Engineer: A phenylalanine on a loop of the target lies against the second helix of our 63-residue minibinder. The target is WtpC, a molybdate/tungstate import ATP-binding protein from Thermoprotei.

The target sequence is: MKKFHIKDLLIIRGRLRLEVEDLGIDVGEITVLQGPNGSGKTTLLRSLVGLLTPERGFVKVDDKIVFKKYGRIEINLPPEERDIGYLPQNIYAFPHMTVYKNIIYSIKTRKRRIDDEKIRRIAEELIELAGLRGEEDKYPNQLSGGQRQRLALAMVLASSPKTLLLDEPFSHIDPEFRQELRREIKALIKRFNIPTLIVSHLHEDLEIADHVYHIRNGGVYKKIL

The starting binder is: MEKFEDILKEILEEVEKYKGYGLTEDDIIFLKDLVEFAKKDKSEESRYIVYKYFKGLIRRIKE

In silico complex, binder last:
Amino acid sequence: MKKFHIKDLLIIRGRLRLEVEDLGIDVGEITVLQGPNGSGKTTLLRSLVGLLTPERGFVKVDDKIVFKKYGRIEINLPPEERDIGYLPQNIYAFPHMTVYKNIIYSIKTRKRRIDDEKIRRIAEELIELAGLRGEEDKYPNQLSGGQRQRLALAMVLASSPKTLLLDEPFSHIDPEFRQELRREIKALIKRFNIPTLIVSHLHEDLEIADHVYHIRNGGVYKKIL
Amino acid sequence: MEKFEDILKEILEEVEKYKGYGLTEDDIIFLKDLVEFAKKDKSEESRYIVYKYFKGLIRRIKE
């Protein structure tokens, strides 16, 4: 059952023309879209999040249509209404907040009010799952690159998204630590059972994919394995 | 989505409006971090992050 679906999407941005005819992701599956730098990977993610408006198409997140335009705009939800967890290419966390507080404030982005005790329990669970036990009182600059990446993903997951969009999540990690981080990130995504789209130019990132797509000549095509 | 400068102005106005009404000391530190983050990085990604976190906090205060 497809829990994230793109149909007939056309993105035009300057010289970039990118089409996605059909891309669907089942619950708990990881799809990797592979393409060279400059092929429109980040522009695609920005469009799906709602930061850029596509020329036409249809995007569905869980049971909700978040974008629909065939001619005129019928549906164009703002980013905060799409229930998408977006991890941009650059690692971020709030530098004057501890690991624990970064996660607390990320949980607070949820639309439903939850009481403080439940927020604490969710934060403790996210810290444990992200492998940050014992680091709760540290600030982000006291963490390794891999730890900061796991914190950033935990912050994204803290909002309880229905779909994950990850932009080159391993590119800025020292190559010798990438394979371990891939295993850790895959395990965390699979634990939350969230349909996930990763865009990447790294061949090794295909190792964690359930499905692979390629960008070729402004189109997005599924690779049959 | 609003222009980035309009979002920053809205954040500062709402912080002033709700000062002393349900904001903890941690909330104030967090809001300062959020404003500084927005000032340093004006990318579309930063705009998304700033808006998401700001609206999340304000929603909780209003309830």

Analyst: That residue is the target's Phe94. Every structure and binding outcome here is computed, and none is measured.

Engineer: The first trial mutates the binder with Tyr51Leu and Ile58Met. Is binding predicted to be stronger than at the start?

Analyst: Yes, stronger, and this becomes the current lead. In the binder's third helix, Tyr51 rests against target Glu80, which leucine only grazes. Position 58 has no steady target contact either way. Elsewhere, binder Phe37 and Ile49 gain contact with target Phe94, while binder Asp33 loses that contact and its hydrogen bonds to target His96. Neither mutation can take the credit alone.

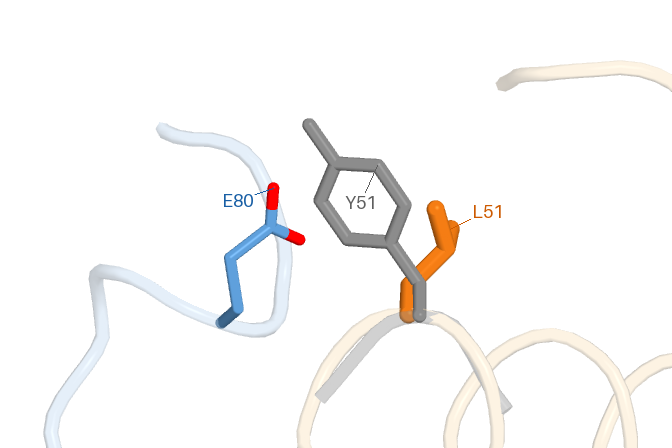
Tyr51Leu beside target Glu80, with the old side chain gray, the new one orange and target residues blue. The close-ups each come from a single predicted structure, whose polar contacts are dashed; the discussion ignores those that don't recur across predictions.

Engineer: Is the Thr24Ala variant a weaker or stronger predicted partner?

Analyst: Apparently neither, so the current lead stays. Binder Thr24, in a loop, just brushes target Tyr105, and alanine makes no steady contact. So marginal a touch probably contributes little.

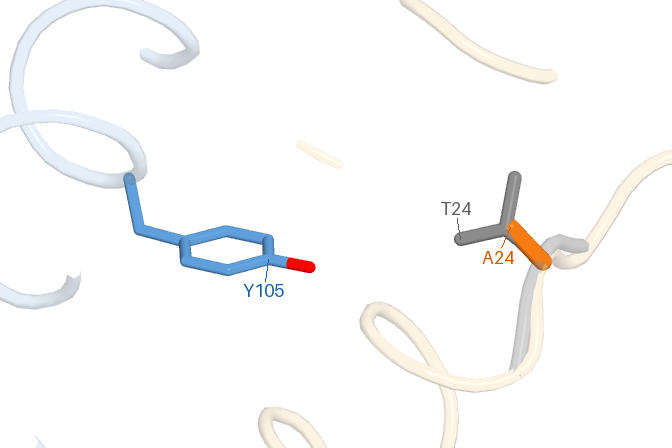
Thr24Ala near target Tyr105.

Engineer: Should I expect Met1Ile to leave binding intact or change it?

Analyst: Expect it to stay about intact, and the mutation is not kept. The binder's terminal methionine lies against target Leu51, which the shorter, branched isoleucine hardly reaches. That hydrophobic contact seems dispensable.

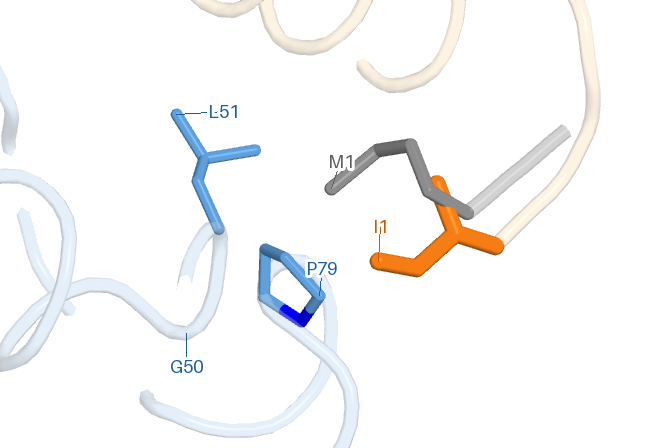
Met1Ile near target Gly50, Leu51 and Pro79.

Engineer: Is Glu44Tyr with Tyr48Phe predicted to improve on the current lead?

Analyst: No, it is a large step backward and is dropped. Both sit in the binder's third helix. Glu44 trades a salt bridge with target Arg13 for tyrosine's hydrogen bond to it and packing against Arg46, Leu51 and Leu52. Phe48 keeps target Leu51, Pro79 and Tyr86, but loses Val49 and, lacking a hydroxyl, the hydrogen bond to the Ile84 backbone. Farther away, binder Asp26 loses its salt bridge to target Lys101. The polar losses may matter, but this trial cannot separate the mutations.

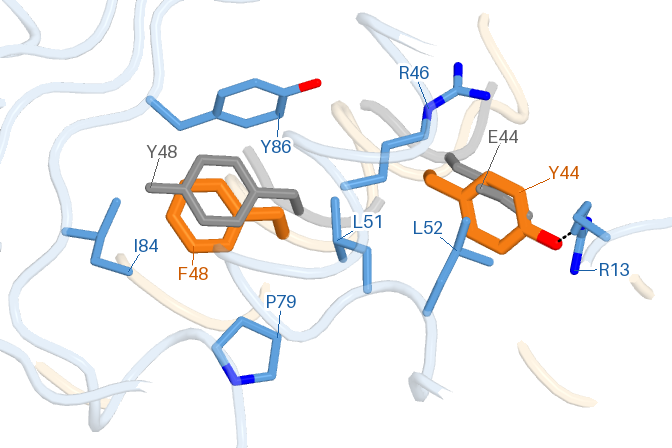
Glu44Tyr and Tyr48Phe among target Arg13, Arg46, Leu51, Leu52, Pro79, Ile84 and Tyr86.

Engineer: Does Phe37Met bring stronger predicted binding?

Analyst: Yes, and it joins Leu51 and Met58 in the current lead. From the binder's second helix, both side chains lie against target Tyr92 and Phe94. Methionine is still hydrophobic but more flexible, so it may fit these rings more comfortably. Binder Ile29 also gains contact with target His96 and Met97, though some contacts vanish, including binder Lys52's hydrogen bond to target Ser159.

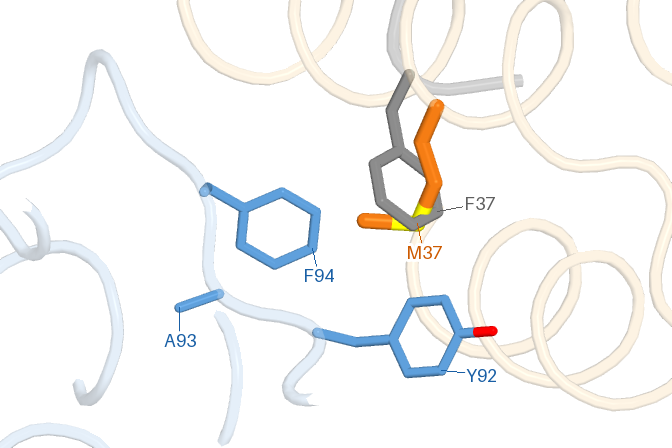
Phe37Met beside target Tyr92, Ala93 and Phe94.

Engineer: With Met37 in place, do Glu44Tyr and Tyr48Phe make a weaker or stronger predicted partner?

Analyst: Apparently neither, and they are not kept. Tyr44 extends the contact with target Arg46 to Leu51 and Leu52, while Phe48 retains Val49, Leu51, Pro79 and Tyr86. This lead already lacks the salt bridge to target Arg13 and the hydrogen bond to Ile84, so there may be less to lose. The same mutations can fare differently in different backgrounds.

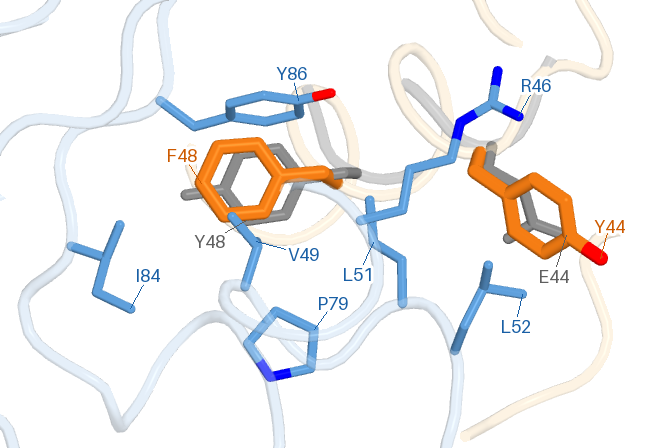
Glu44Tyr and Tyr48Phe among target Arg46, Val49, Leu51, Leu52, Pro79, Ile84 and Tyr86.

Engineer: Should I expect Leu34Ala with Met37Gln to leave binding intact?

Analyst: Expect a large change for the worse, so both are discarded. In the binder's second helix, Ala34 still touches target Phe94, but offers less hydrophobic surface than leucine. Polar Gln37 gives up methionine's contact with Tyr92 and only skims Ala93, Phe94 and Pro95. Poorer cover of the aromatic loop is a plausible cause, though either mutation could be responsible.

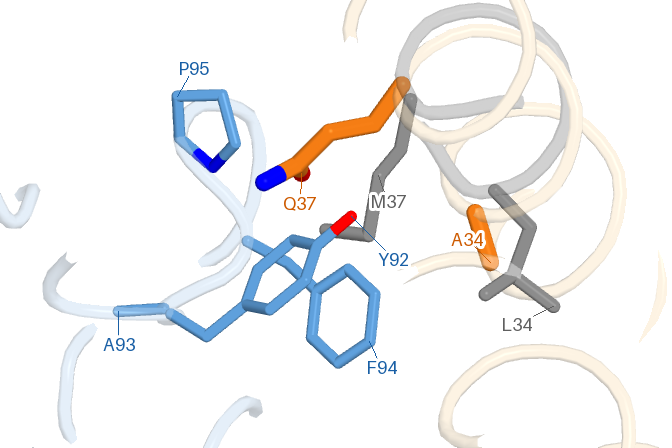
Leu34Ala and Met37Gln near target Tyr92, Ala93, Phe94 and Pro95.

Engineer: Is Asp27Val with Asp41Asn a predicted improvement?

Analyst: No, a large setback, and the current lead stands. Binder Asp27, in the second helix, hydrogen bonds to target Tyr105 through side chain and backbone, whereas valine makes only glancing contact. In the binder loop after that helix, Asn41 keeps aspartate's hydrogen bond to target Tyr92 but loses its packing. I suspect position 27, whose contacts change more, but it is not isolated.

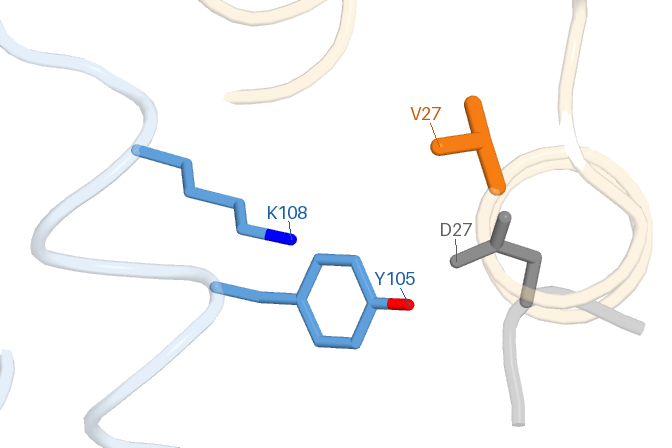
Asp27Val near target Tyr105 and Lys108.

Engineer: Do Asp26Glu and Glu44Tyr together strengthen predicted binding?

Analyst: No, it roughly matches the current lead, which stays. In the binder's second helix, Glu26 preserves the salt bridge to target Lys101 and contact with Tyr105, and reaches Met97 too. Keeping the negative charge may be why the extra length is tolerated. Tyr44 adds a hydrogen bond to target Arg13 and contact with Leu51 and Leu52.

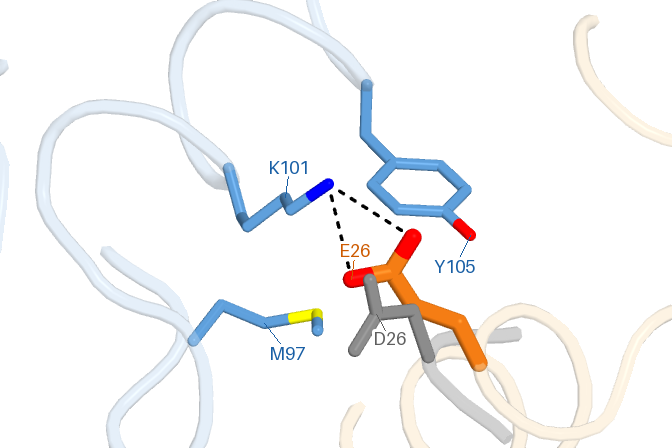
Asp26Glu beside target Met97, Lys101 and Tyr105.

Engineer: Is the Met37Asp variant a weaker or stronger predicted partner?

Analyst: Much weaker, it appears, so Met37 remains. Methionine lies against target Tyr92 and Phe94, while aspartate holds no steady target contact. A short, charged side chain is costly to bury against aromatic rings. This single mutation suggests that position 37 needs hydrophobic bulk, which also fits the glutamine result.

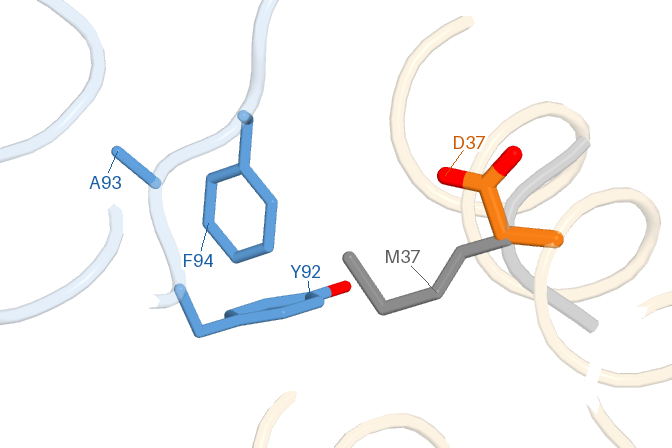
Met37Asp near target Tyr92, Ala93 and Phe94.

Engineer: Should I expect Asp26Ile with Asp27Phe to leave binding intact or change it?

Analyst: Expect it to become far worse, and the pair is rejected. The binder's aspartates supply the salt bridge to target Lys101 and hydrogen bonding to Tyr105, which these hydrophobic side chains cannot reproduce. That may explain the decline, but the predicted placement is too uncertain to describe new contacts.

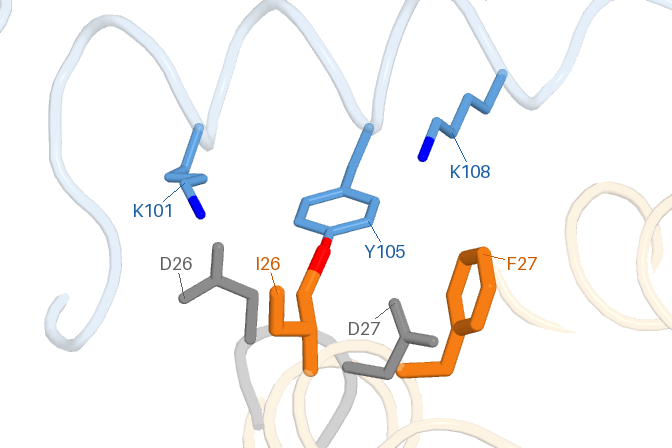
Asp26Ile and Asp27Phe with target Lys101, Tyr105 and Lys108.

Engineer: Is Glu44Tyr alone predicted to improve on the current lead?

Analyst: No, it is roughly equal and is not kept. Binder Glu44 rests against target Arg46. Tyrosine does too, while also reaching Leu51 and Leu52 and hydrogen bonding to Arg13. Binder Ser46, meanwhile, loses contact with target Tyr92. Added contacts need not mean better predicted binding.

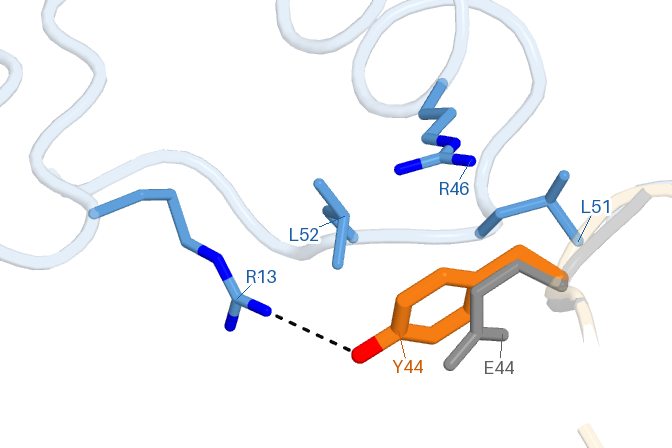
Glu44Tyr among target Arg13, Arg46, Leu51 and Leu52.

Engineer: Does Phe30Leu bring stronger predicted binding?

Analyst: No, it is about level, so Phe30 stays. From the binder's second helix, leucine meets the same target residues as phenylalanine: Phe94, Met97 and Tyr105. This spot appears to accept a hydrophobic side chain without requiring a ring.

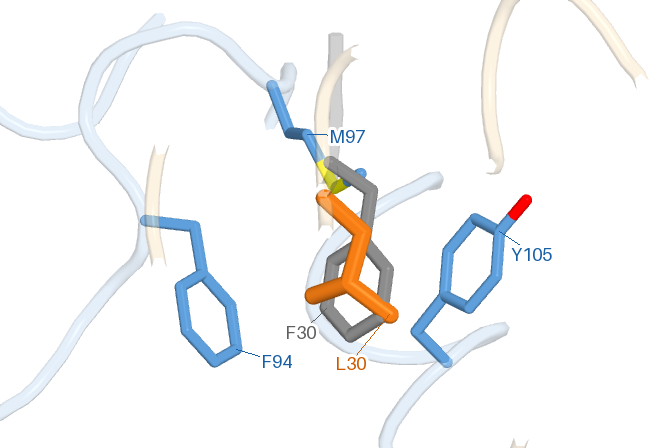
Phe30Leu against target Phe94, Met97 and Tyr105.

Engineer: Is the Arg47Lys variant a weaker or stronger predicted partner?

Analyst: Apparently neither, and it is not carried forward. At this position in the binder's third helix, neither residue steadily contacts the target, and the positive charge is preserved, so the interface is probably little affected.

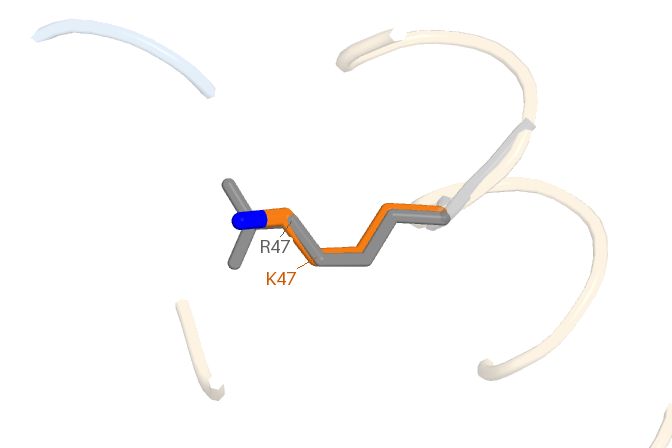
Arg47Lys, with no target residue close enough to be drawn.

Engineer: Should I expect Asp27Leu with Leu34Phe to leave binding intact?

Analyst: Expect a large change for the worse, so neither is kept. Binder Leu27 loses aspartate's hydrogen bonds to target Tyr105 and finds no steady contact, while Phe34 still meets target Phe94. Every hydrophobic replacement of Asp27 accompanies a steep predicted decline, which points to its polar role, although each comes with another mutation.

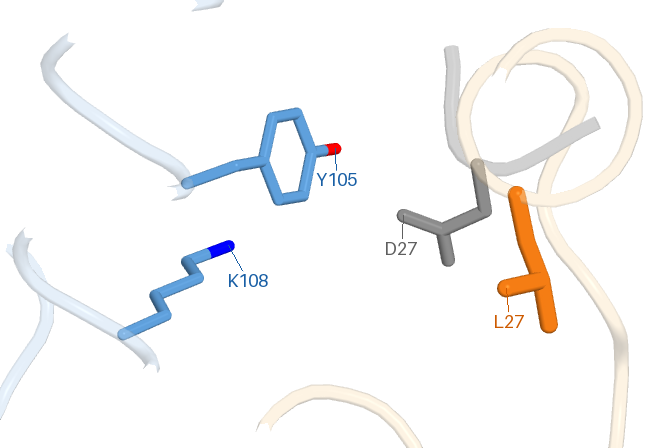
Asp27Leu near target Tyr105 and Lys108.

Engineer: Which design is best overall?

Analyst: The one carrying Tyr51Leu, Ile58Met and Phe37Met. It is predicted to bind far better than the start, with a confidently modelled interface.

Its sequence is: MEKFEDILKEILEEVEKYKGYGLTEDDIIFLKDLVEMAKKDKSEESRYIVLKYFKGLMRRIKE

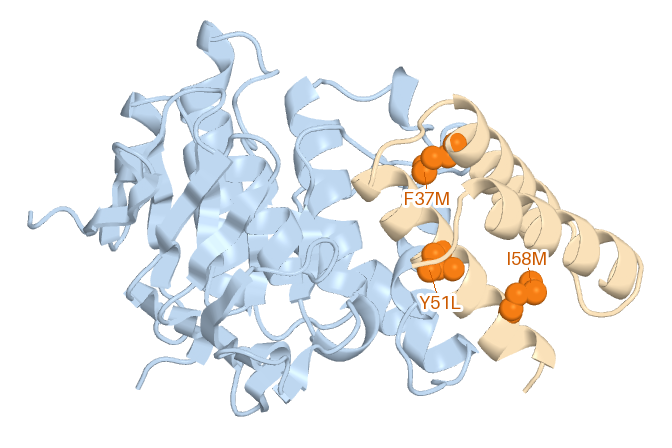
The whole final complex, with the target pale blue, the binder pale orange and side chains that differ from the start as orange spheres.

Engineer: What does this target want from a binder?

Analyst: The predictions favor hydrophobic side chains at binder positions 30, 34 and 37, over target Phe94 and its neighbors. Methionine does best of those tried at 37, and phenylalanine or leucine serves at 30. Beside them, they favor an acid at 26 for target Lys101 and aspartate at 27 for Tyr105.

On the binder's third helix, an aromatic ring at 48 meets target Val49, Leu51, Pro79 and Tyr86. Binder Glu45 pairs with target Arg46, and binder Tyr53 contacts target Phe94, Tyr105 and Ser106, though neither is tested by mutation. Binder positions 1, 24, 44 and 47 tolerate the changes tried in at least one background, without predicted gain.

The predictions argue against aspartate at 37 and, less certainly because the mutations come in pairs, against glutamine there or hydrophobic replacements for the acids at 26 and 27.